Student: The target is FdtC from Enterobacterales, possibly just one domain of it, and the binder is a 90-residue minibinder.
Target sequence: MLKLVEYDRTFLDLSMKWLSDPEIASLVMVPSFTKVQQECFFNSLPTRENYYIKGLIYNGYPIGAAGIKNIYKEKGEYWGYIGEKQFWGKGIGKDIIRLIINNAKILGLTSLYLNVHRDNERAQKLYEKYGFIRMSVRGSVILMERSI
Starting binder sequence: MTLRERAEKIFIEFMAYLSKKDPEFKSGMKKNRYSKEKIIKFLERKLKKYAKRKGISEEMYQEILKVLREYVRTLPSNPAFFFFFFGLDQ

Co-folded model of the target and the binder:
Amino acid sequence: MLKLVEYDRTFLDLSMKWLSDPEIASLVMVPSFTKVQQECFFNSLPTRENYYIKGLIYNGYPIGAAGIKNIYKEKGEYWGYIGEKQFWGKGIGKDIIRLIINNAKILGLTSLYLNVHRDNERAQKLYEKYGFIRMSVRGSVILMERSI
Amino acid sequence: MTLRERAEKIFIEFMAYLSKKDPEFKSGMKKNRYSKEKIIKFLERKLKKYAKRKGISEEMYQEILKVLREYVRTLPSNPAFFFFFFGLDQ
Repeated sequence: MLKLVEYDRTFLDLSMKWLSDPEIASLVMVPSFTKVQQECFFNSLPTRENYYIKGLIYNGYPIGAAGIKNIYKEKGEYWGYIGEKQFWGKGIGKDIIRLIINNAKILGLTSLYLNVHRDNERAQKLYEKYGFIRMSVRGSVILMERSI
Repeated sequence: MTLRERAEKIFIEFMAYLSKKDPEFKSGMKKNRYSKEKIIKFLERKLKKYAKRKGISEEMYQEILKVLREYVRTLPSNPAFFFFFFGLDQ
């Protein structure tokens, strides 16, 4: 049902729509970027070694993106979102986490961490259910971590 | 296509060129990571050489400089997001 696919221009274009939604942007804590900045980001992807990004396909529909960033010394930072709101609340978030954890194992990571806004209670509950533990709080951002 | 739009396309190509072909790009960005103005100066030196090699007119070069400065100055100030865009280590 849910698949990780290469992050191509389809996902770049959709991400501009998804992240322009204030509800999504605030939940994922992603700042606004210009079109030129987005294009430079996209063109840099083939040369990145410490950054892993995939498009999310659910039943043939592009719905979001997820990955691992800041990969260093067997640790990495999980991130992901569902940009198509009609797919929220369907249990897809757990499948995203499981797929990314599997890829972290293949990459040789021994732990994943993430940063989540304290107002994003849905994501916090999901991460706790899948083994992430609250490690610290800095302002409105909660650091969570799990072993692999 | 306007002068600005052409400058933006060239700037995007220039940044792709640096990331793929310039051995000093990653280290120069990391060295200057705490100052947008130092990042701008580093990129301007690279752009000057690139523009000369490509035969870019003075009028176009000045427009690309405006794109470059705006690009860097509008990046988020938080270093984590700044480094995120360039794929740099912490």
Structures and outcomes here are all computed: a structure prediction model's interface score, not a laboratory assay, decides how each design ranks. The first trial is Phe82Leu, in the binder's helix 5. How does it do?

Tutor: It ranks better than the starting design, so Leu82 is carried forward into the reference. Neither the old phenylalanine nor the new leucine has a steady contact with the target. The contacts therefore don't explain the gain. Both side chains are nonpolar, and leucine is simply the smaller, non-aromatic one.

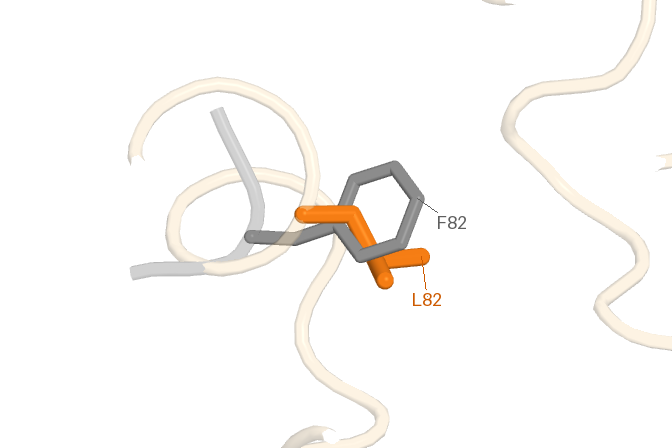
Close-up of Phe82Leu, with the old side chain gray and the new one orange; target residues are blue in close-ups, but none is near enough to be drawn here. The close-ups each come from a single predicted structure, whose polar contacts are dashed; the text counts only contacts that most of the models share.

Student: Next is Phe84Trp, two positions along in the same helix. What happens?

Tutor: It ranks about level with the reference, which stays unchanged. Phe84 sits against the target's Phe41 and Tyr51, and its backbone hydrogen-bonds to the target's Arg48. Trp84 keeps all of that. Nearby, binder Phe81 gains contact with the target's Phe33 while binder Pro76 loses it. One large aromatic replacing another probably accounts for the small effect.

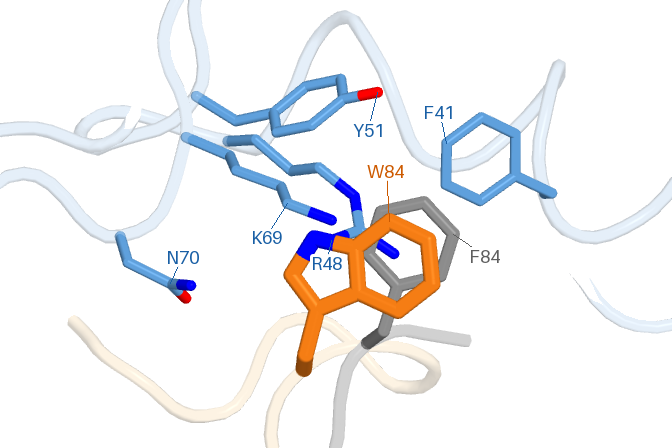
Close-up of Phe84Trp, with target residues Phe41, Arg48, Tyr51, Lys69 and Asn70.

Student: Then Tyr71Phe, in helix 4, which removes only a hydroxyl group. Does that matter?

Tutor: Hardly: the design ranks about the same, and the reference keeps Tyr71. Both side chains rest on the target's Val36, Gln37 and Cys40, and both backbones hydrogen-bond to Gln37. The binder's Phe85 loses its backbone hydrogen bond to Arg48, with no clear cost. The ring seems to do most of the work here, since the hydroxyl can go without much change.

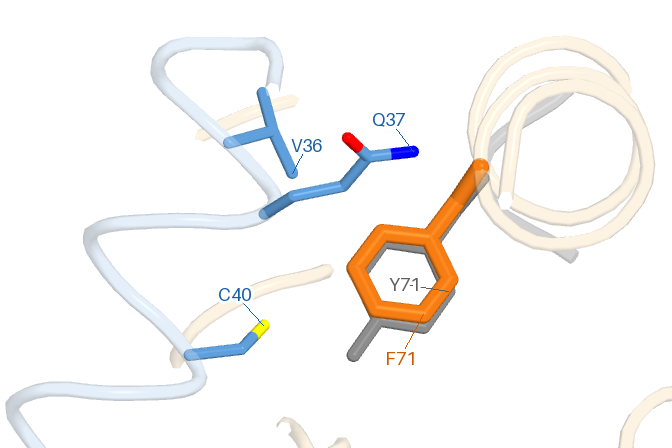
Close-up of Tyr71Phe, with target residues Val36, Gln37 and Cys40.

Student: How about Leu75Gln, in the loop after helix 4?

Tutor: This one ranks worse, so Leu75 stays. The leucine lies against the target's Gln37, whereas Gln75 makes only slight contact with it. A likely reason is polarity: glutamine gives up leucine's nonpolar surface, and no new hydrogen bond appears in return.

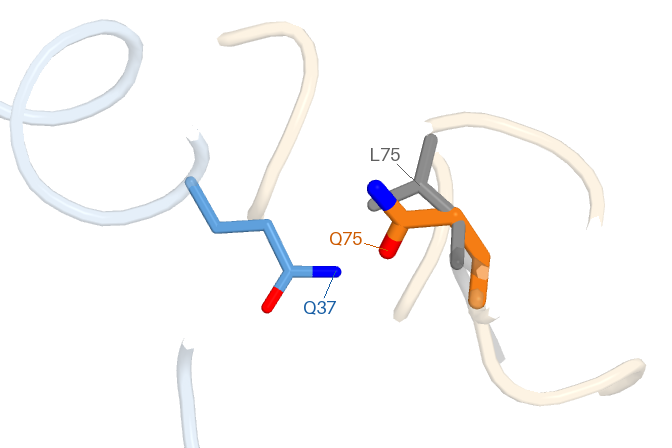
Close-up of Leu75Gln, with target residue Gln37.

Student: Back to helix 5 for Phe85Tyr. That keeps the ring and adds a hydroxyl.

Tutor: It ranks worse, and the reference is unchanged. Phe85 touches the target's Phe33, Gln37 and Phe41, and its backbone hydrogen-bonds to Arg48. Tyr85 keeps only the contact with Phe33. The added polar group may fit poorly in a largely nonpolar spot.

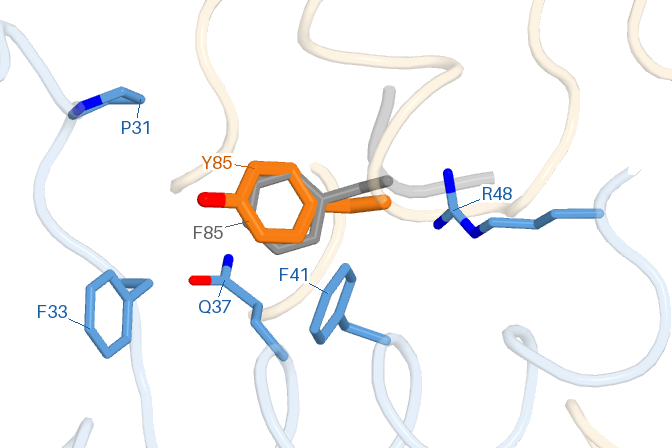
Close-up of Phe85Tyr, with target residues Pro31, Phe33, Gln37, Phe41 and Arg48.

Student: Phe84Pro comes next, at the position where tryptophan was tried.

Tutor: Proline ranks worse than the reference, so Phe84 remains. The backbone hydrogen bond to Arg48 survives, but the side-chain contacts with the target's Phe41 and Tyr51 vanish. Binder Phe11 picks up the target's Cys40, which doesn't make up for it. Proline is small and has no aromatic ring, which probably leaves those two target residues poorly covered.

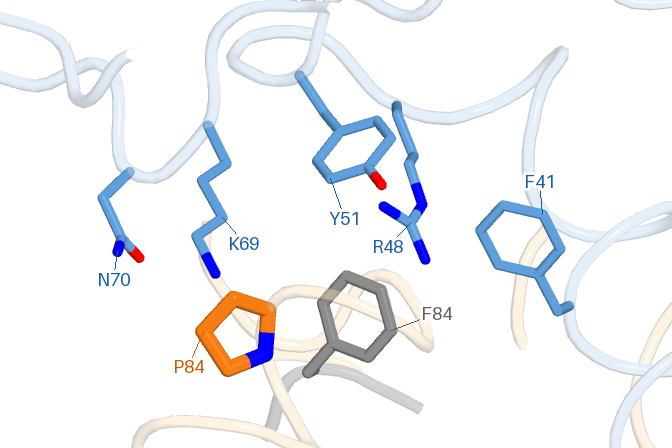
Close-up of Phe84Pro, with target residues Phe41, Arg48, Tyr51, Lys69 and Asn70.

Student: Now a pair: Ser19Ile in helix 1 together with Tyr71Phe. Where does it land?

Tutor: It ranks about the same as the reference, and neither substitution is kept. Ser19 only grazes the target's Thr47. Ile19 grazes Ser44 and Thr47, still without firm contact. Phe71 holds the same contacts as Tyr71. With so little new contact from the isoleucine, a flat result is unsurprising.

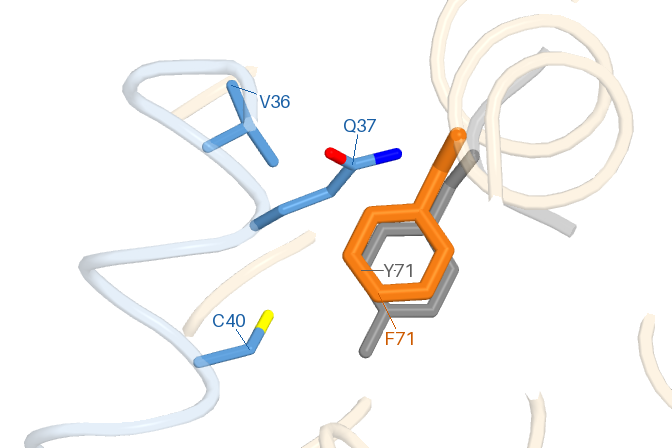
Close-up of Tyr71Phe from the paired trial, with target residues Val36, Gln37 and Cys40.

Student: And Phe85Leu, which stays nonpolar but drops the ring?

Tutor: That ranks worse as well, leaving Phe85 in place. Leu85 still touches the target's Phe33 and Gln37 and keeps the backbone hydrogen bond to Arg48, but it no longer reaches Phe41. Leucine's smaller size and missing ring are the likely reasons. Taken with the tyrosine result, position 85 seems to want a side chain both aromatic and nonpolar.

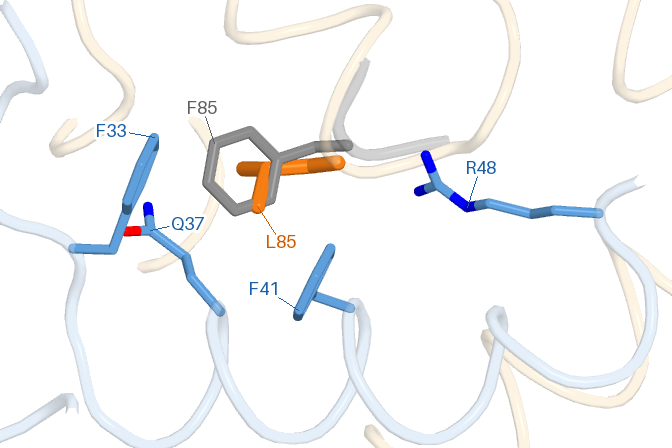
Close-up of Phe85Leu, with target residues Phe33, Gln37, Phe41 and Arg48.

Student: Let's put leucine in helix 4 too: Tyr71Leu.

Tutor: It ranks far worse, and Tyr71 stays. Leu71 keeps the target's Val36 and Gln37, along with the backbone hydrogen bond to Gln37, but loses Cys40. Binder Phe85 also loses its backbone hydrogen bond to Arg48, though Tyr71Phe lost that one too without penalty. The missing ring may matter, but these modest contact changes don't explain so large a drop.

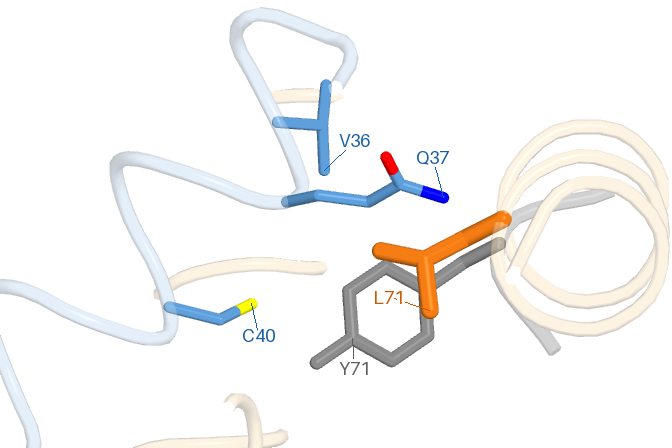
Close-up of Tyr71Leu, with target residues Val36, Gln37 and Cys40.

Student: What about a longer, flexible side chain there, Tyr71Met?

Tutor: Methionine ranks worse, so the reference doesn't move. Met71 touches the target's Gln37 and Cys40 and keeps the backbone hydrogen bond to Gln37, but gives up Val36. Phe85's bond to Arg48 goes again. Like leucine, methionine has no aromatic ring, which may be why it covers this patch less fully.

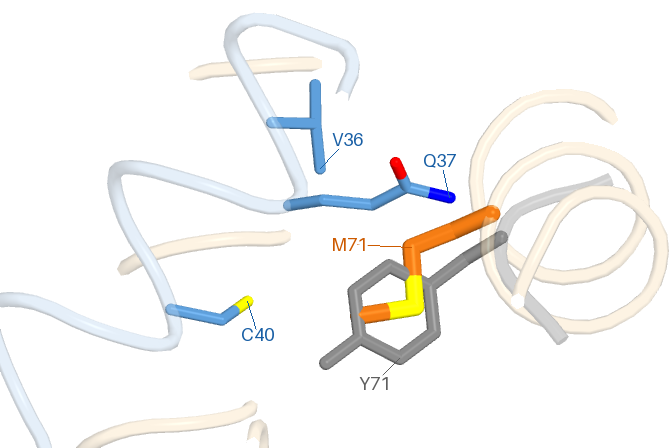
Close-up of Tyr71Met, with target residues Val36, Gln37 and Cys40.

Student: Phe83Ser, in helix 5, swaps a large nonpolar residue for a small polar one. How does it rank?

Tutor: It ranks better, and Ser83 joins Leu82 in the reference. Neither Phe83 nor Ser83 has a steady target contact, so any benefit is indirect. Elsewhere, the side chain of binder Gln90 now hydrogen-bonds to the backbone of the target's Glu49, and Phe81 gains Phe33 as Pro76 loses it. Perhaps a small polar residue simply suits a position that doesn't touch the target.

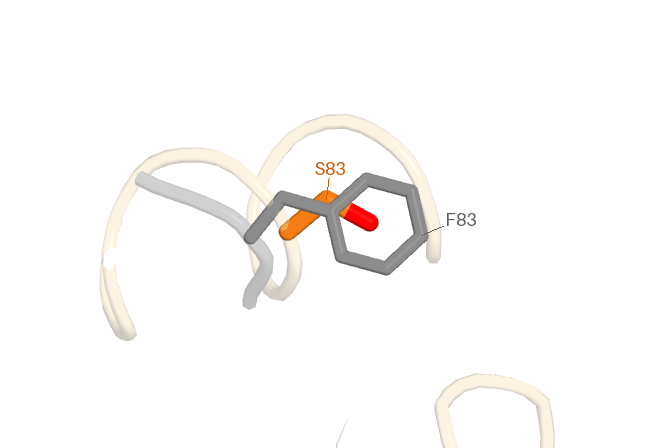
Close-up of Phe83Ser, with no target residue near enough to be drawn.

Student: With that reference, the next trial is Phe81Tyr, at the start of helix 5.

Tutor: It ranks about the same, and Phe81 stays. Phenylalanine and tyrosine alike sit against the target's Pro31 and Phe33. Keeping the ring probably keeps the contact, and the extra hydroxyl appears to be tolerated here, unlike at position 85.

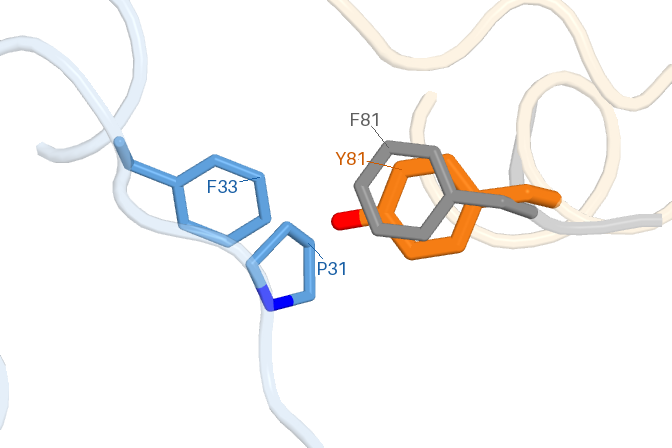
Close-up of Phe81Tyr, with target residues Pro31 and Phe33.

Student: Speaking of position 85, what does a negative charge do there, in Phe85Asp?

Tutor: It ranks worse, and the reference holds. Phe85's contacts with Phe33, Gln37 and Phe41 disappear, and Asp85 only grazes Arg48. The whole binder shifts on the target, so other contacts are reshuffled: Gln90 loses its bond to Glu49, for example, while Phe84 reaches the target's Trp79. A small charged side chain is probably a poor partner for the two phenylalanines.

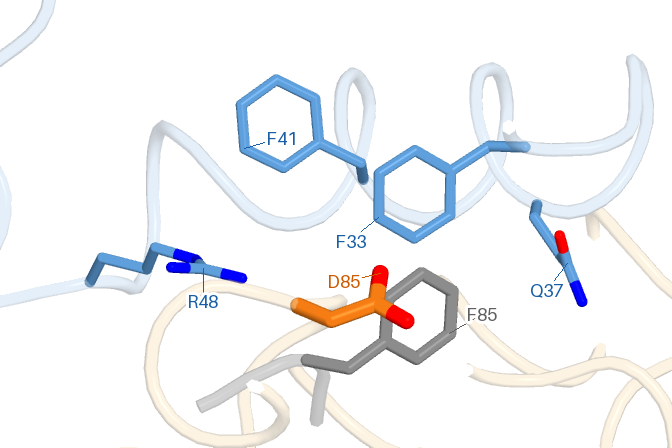
Close-up of Phe85Asp, with target residues Phe33, Gln37, Phe41 and Arg48.

Student: Thr74Lys is next, near the end of helix 4.

Tutor: It ranks about the same, so Thr74 is kept. Threonine hydrogen-bonds to the target's Gln37. Lys74 loses that bond but lies against Thr34 instead, and binder Phe84 gains contact with the target's Lys69. One plausible reading is that the longer lysine trades one modest contact for another.

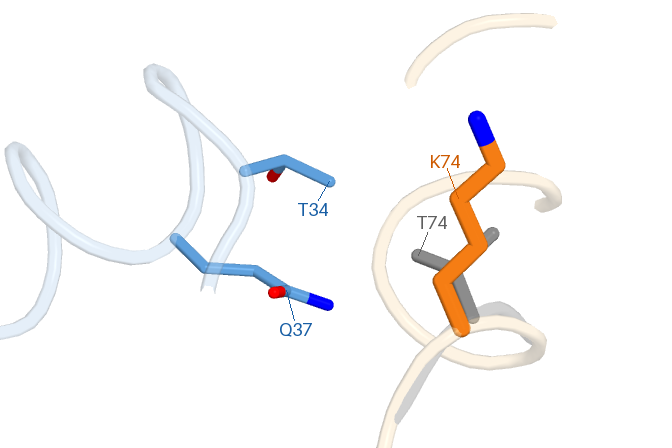
Close-up of Thr74Lys, with target residues Thr34 and Gln37.

Student: Tyr71Leu comes round again, now with Ser83 in the reference. Same result?

Tutor: No, this time it ranks about the same as the reference, though Tyr71 still stays. Leu71 gains the target's Val36 and loses Cys40, keeping the backbone hydrogen bond to Gln37. Binder Leu75 loses Phe33 and Phe85 loses Phe41. The cost of leucine evidently depends on the rest of the design, and the contacts don't show why.

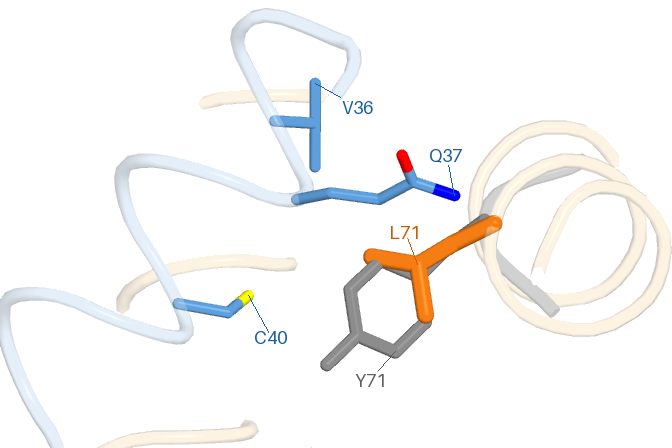
Close-up of Tyr71Leu on the newer reference, with target residues Val36, Gln37 and Cys40.

Student: Now Leu75Thr, in the loop where glutamine was tried.

Tutor: Threonine ranks worse, and Leu75 remains. Leu75 touches the target's Phe33 and Gln37; Thr75 has only a hydrogen bond to Gln37. Binder Lys26 and Asp89 gain polar links to Thr47 and Arg48, while Phe85 loses Phe41 and Gln90 loses Glu49. As with glutamine, the likely problem is less nonpolar surface.

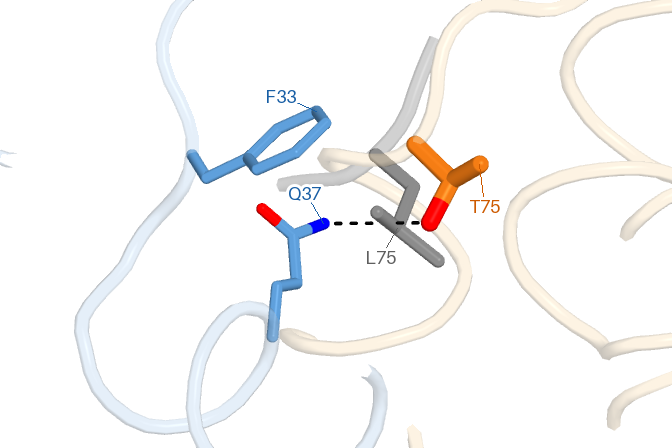
Close-up of Leu75Thr, with target residues Phe33 and Gln37.

Student: The pair Ser19Ile and Tyr71Phe also returns, on the Ser83 reference.

Tutor: Here it ranks better, and both substitutions are carried forward. Ser19 has no steady contact, whereas Ile19 now sits firmly against the target's Ser44 and Thr47. Phe71 touches Val36, Gln37 and Cys40, adding Val36 to what Tyr71 had. Binder Ile12 gains Val36 too. Added nonpolar surface may help, but this trial can't divide the credit between the two.

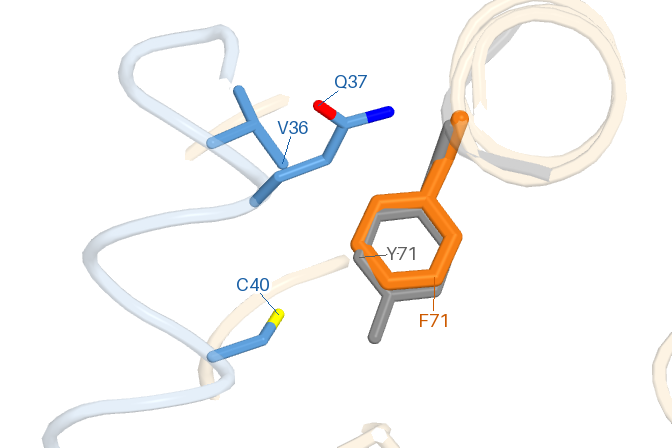
Close-up of Tyr71Phe from the paired trial on the newer reference, with target residues Val36, Gln37 and Cys40.

Student: Another pair follows: Ser77Asp, in the loop before helix 5, with Phe84Trp.

Tutor: It ranks worse, so neither is kept. Position 77 has no steady target contact before or after. Trp84 keeps Phe41 and the backbone hydrogen bond to Arg48, but exchanges Tyr51 for Phe33. Tryptophan alone was neutral on an earlier reference, so the aspartate, the changed background or the combination could be responsible.

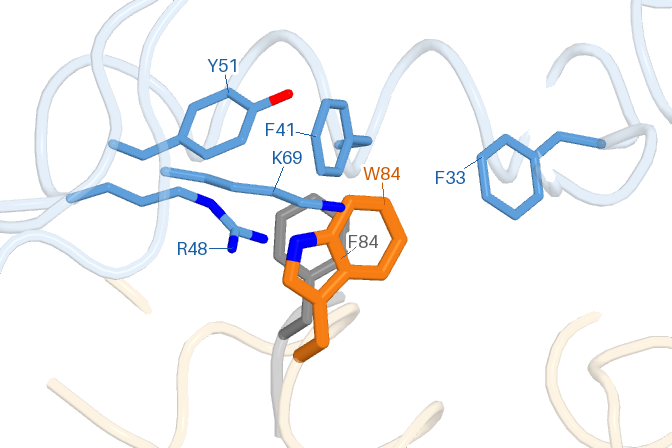
Close-up of Phe84Trp from the paired trial, with target residues Phe33, Phe41, Arg48, Tyr51 and Lys69.

Student: And Glu8Lys, which reverses a charge in helix 1?

Tutor: It ranks about the same, and Glu8 stays. Either side chain rests against the target's Val36. Since valine is uncharged, the sign of the charge probably matters little.

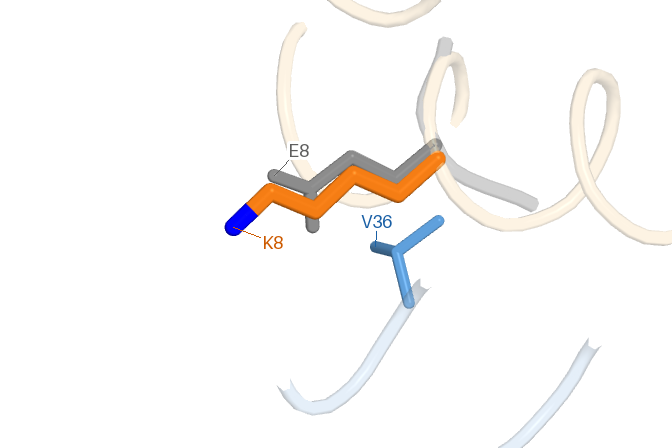
Close-up of Glu8Lys, with target residue Val36.

Student: So which design is best overall?

Tutor: The one with Ser19Ile, Tyr71Phe, Phe82Leu and Phe83Ser. It ranks far better than the start, and its modelled interface is confident.
Final binder sequence: MTLRERAEKIFIEFMAYLIKKDPEFKSGMKKNRYSKEKIIKFLERKLKKYAKRKGISEEMYQEILKVLREFVRTLPSNPAFLSFFFGLDQ

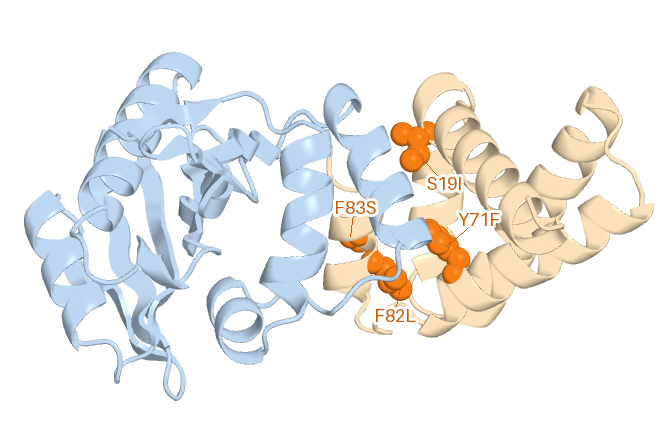
The whole final complex, target pale blue and binder pale orange, with the side chains that differ from the start as orange spheres.

Student: What does this target want from a binder, then?

Tutor: The predictions favor a nonpolar face built around the target's Phe33, Val36, Gln37, Cys40 and Phe41. Position 85 is the strictest: phenylalanine outranks tyrosine, leucine and aspartate there. Position 84 needs a large aromatic; proline fails, and tryptophan is neutral alone but unproven in combination. At 81, phenylalanine and tyrosine serve equally. Position 75 favors leucine over polar glutamine or threonine, even when threonine gains a hydrogen bond.

At 71, an aromatic ring is the safe choice. Methionine ranks worse, and leucine ranges from far worse to neutral depending on the background. Isoleucine at 19 can reach Ser44 and Thr47, but its benefit appears only alongside Phe71 and on the later reference. Positions 8 and 74 tolerate a change to lysine. Off the interface, leucine at 82 and serine at 83 are favored, for reasons the contacts leave open. Above all, avoid putting polar or charged groups at 75 and 85, or shrinking the aromatics at 84 and 85.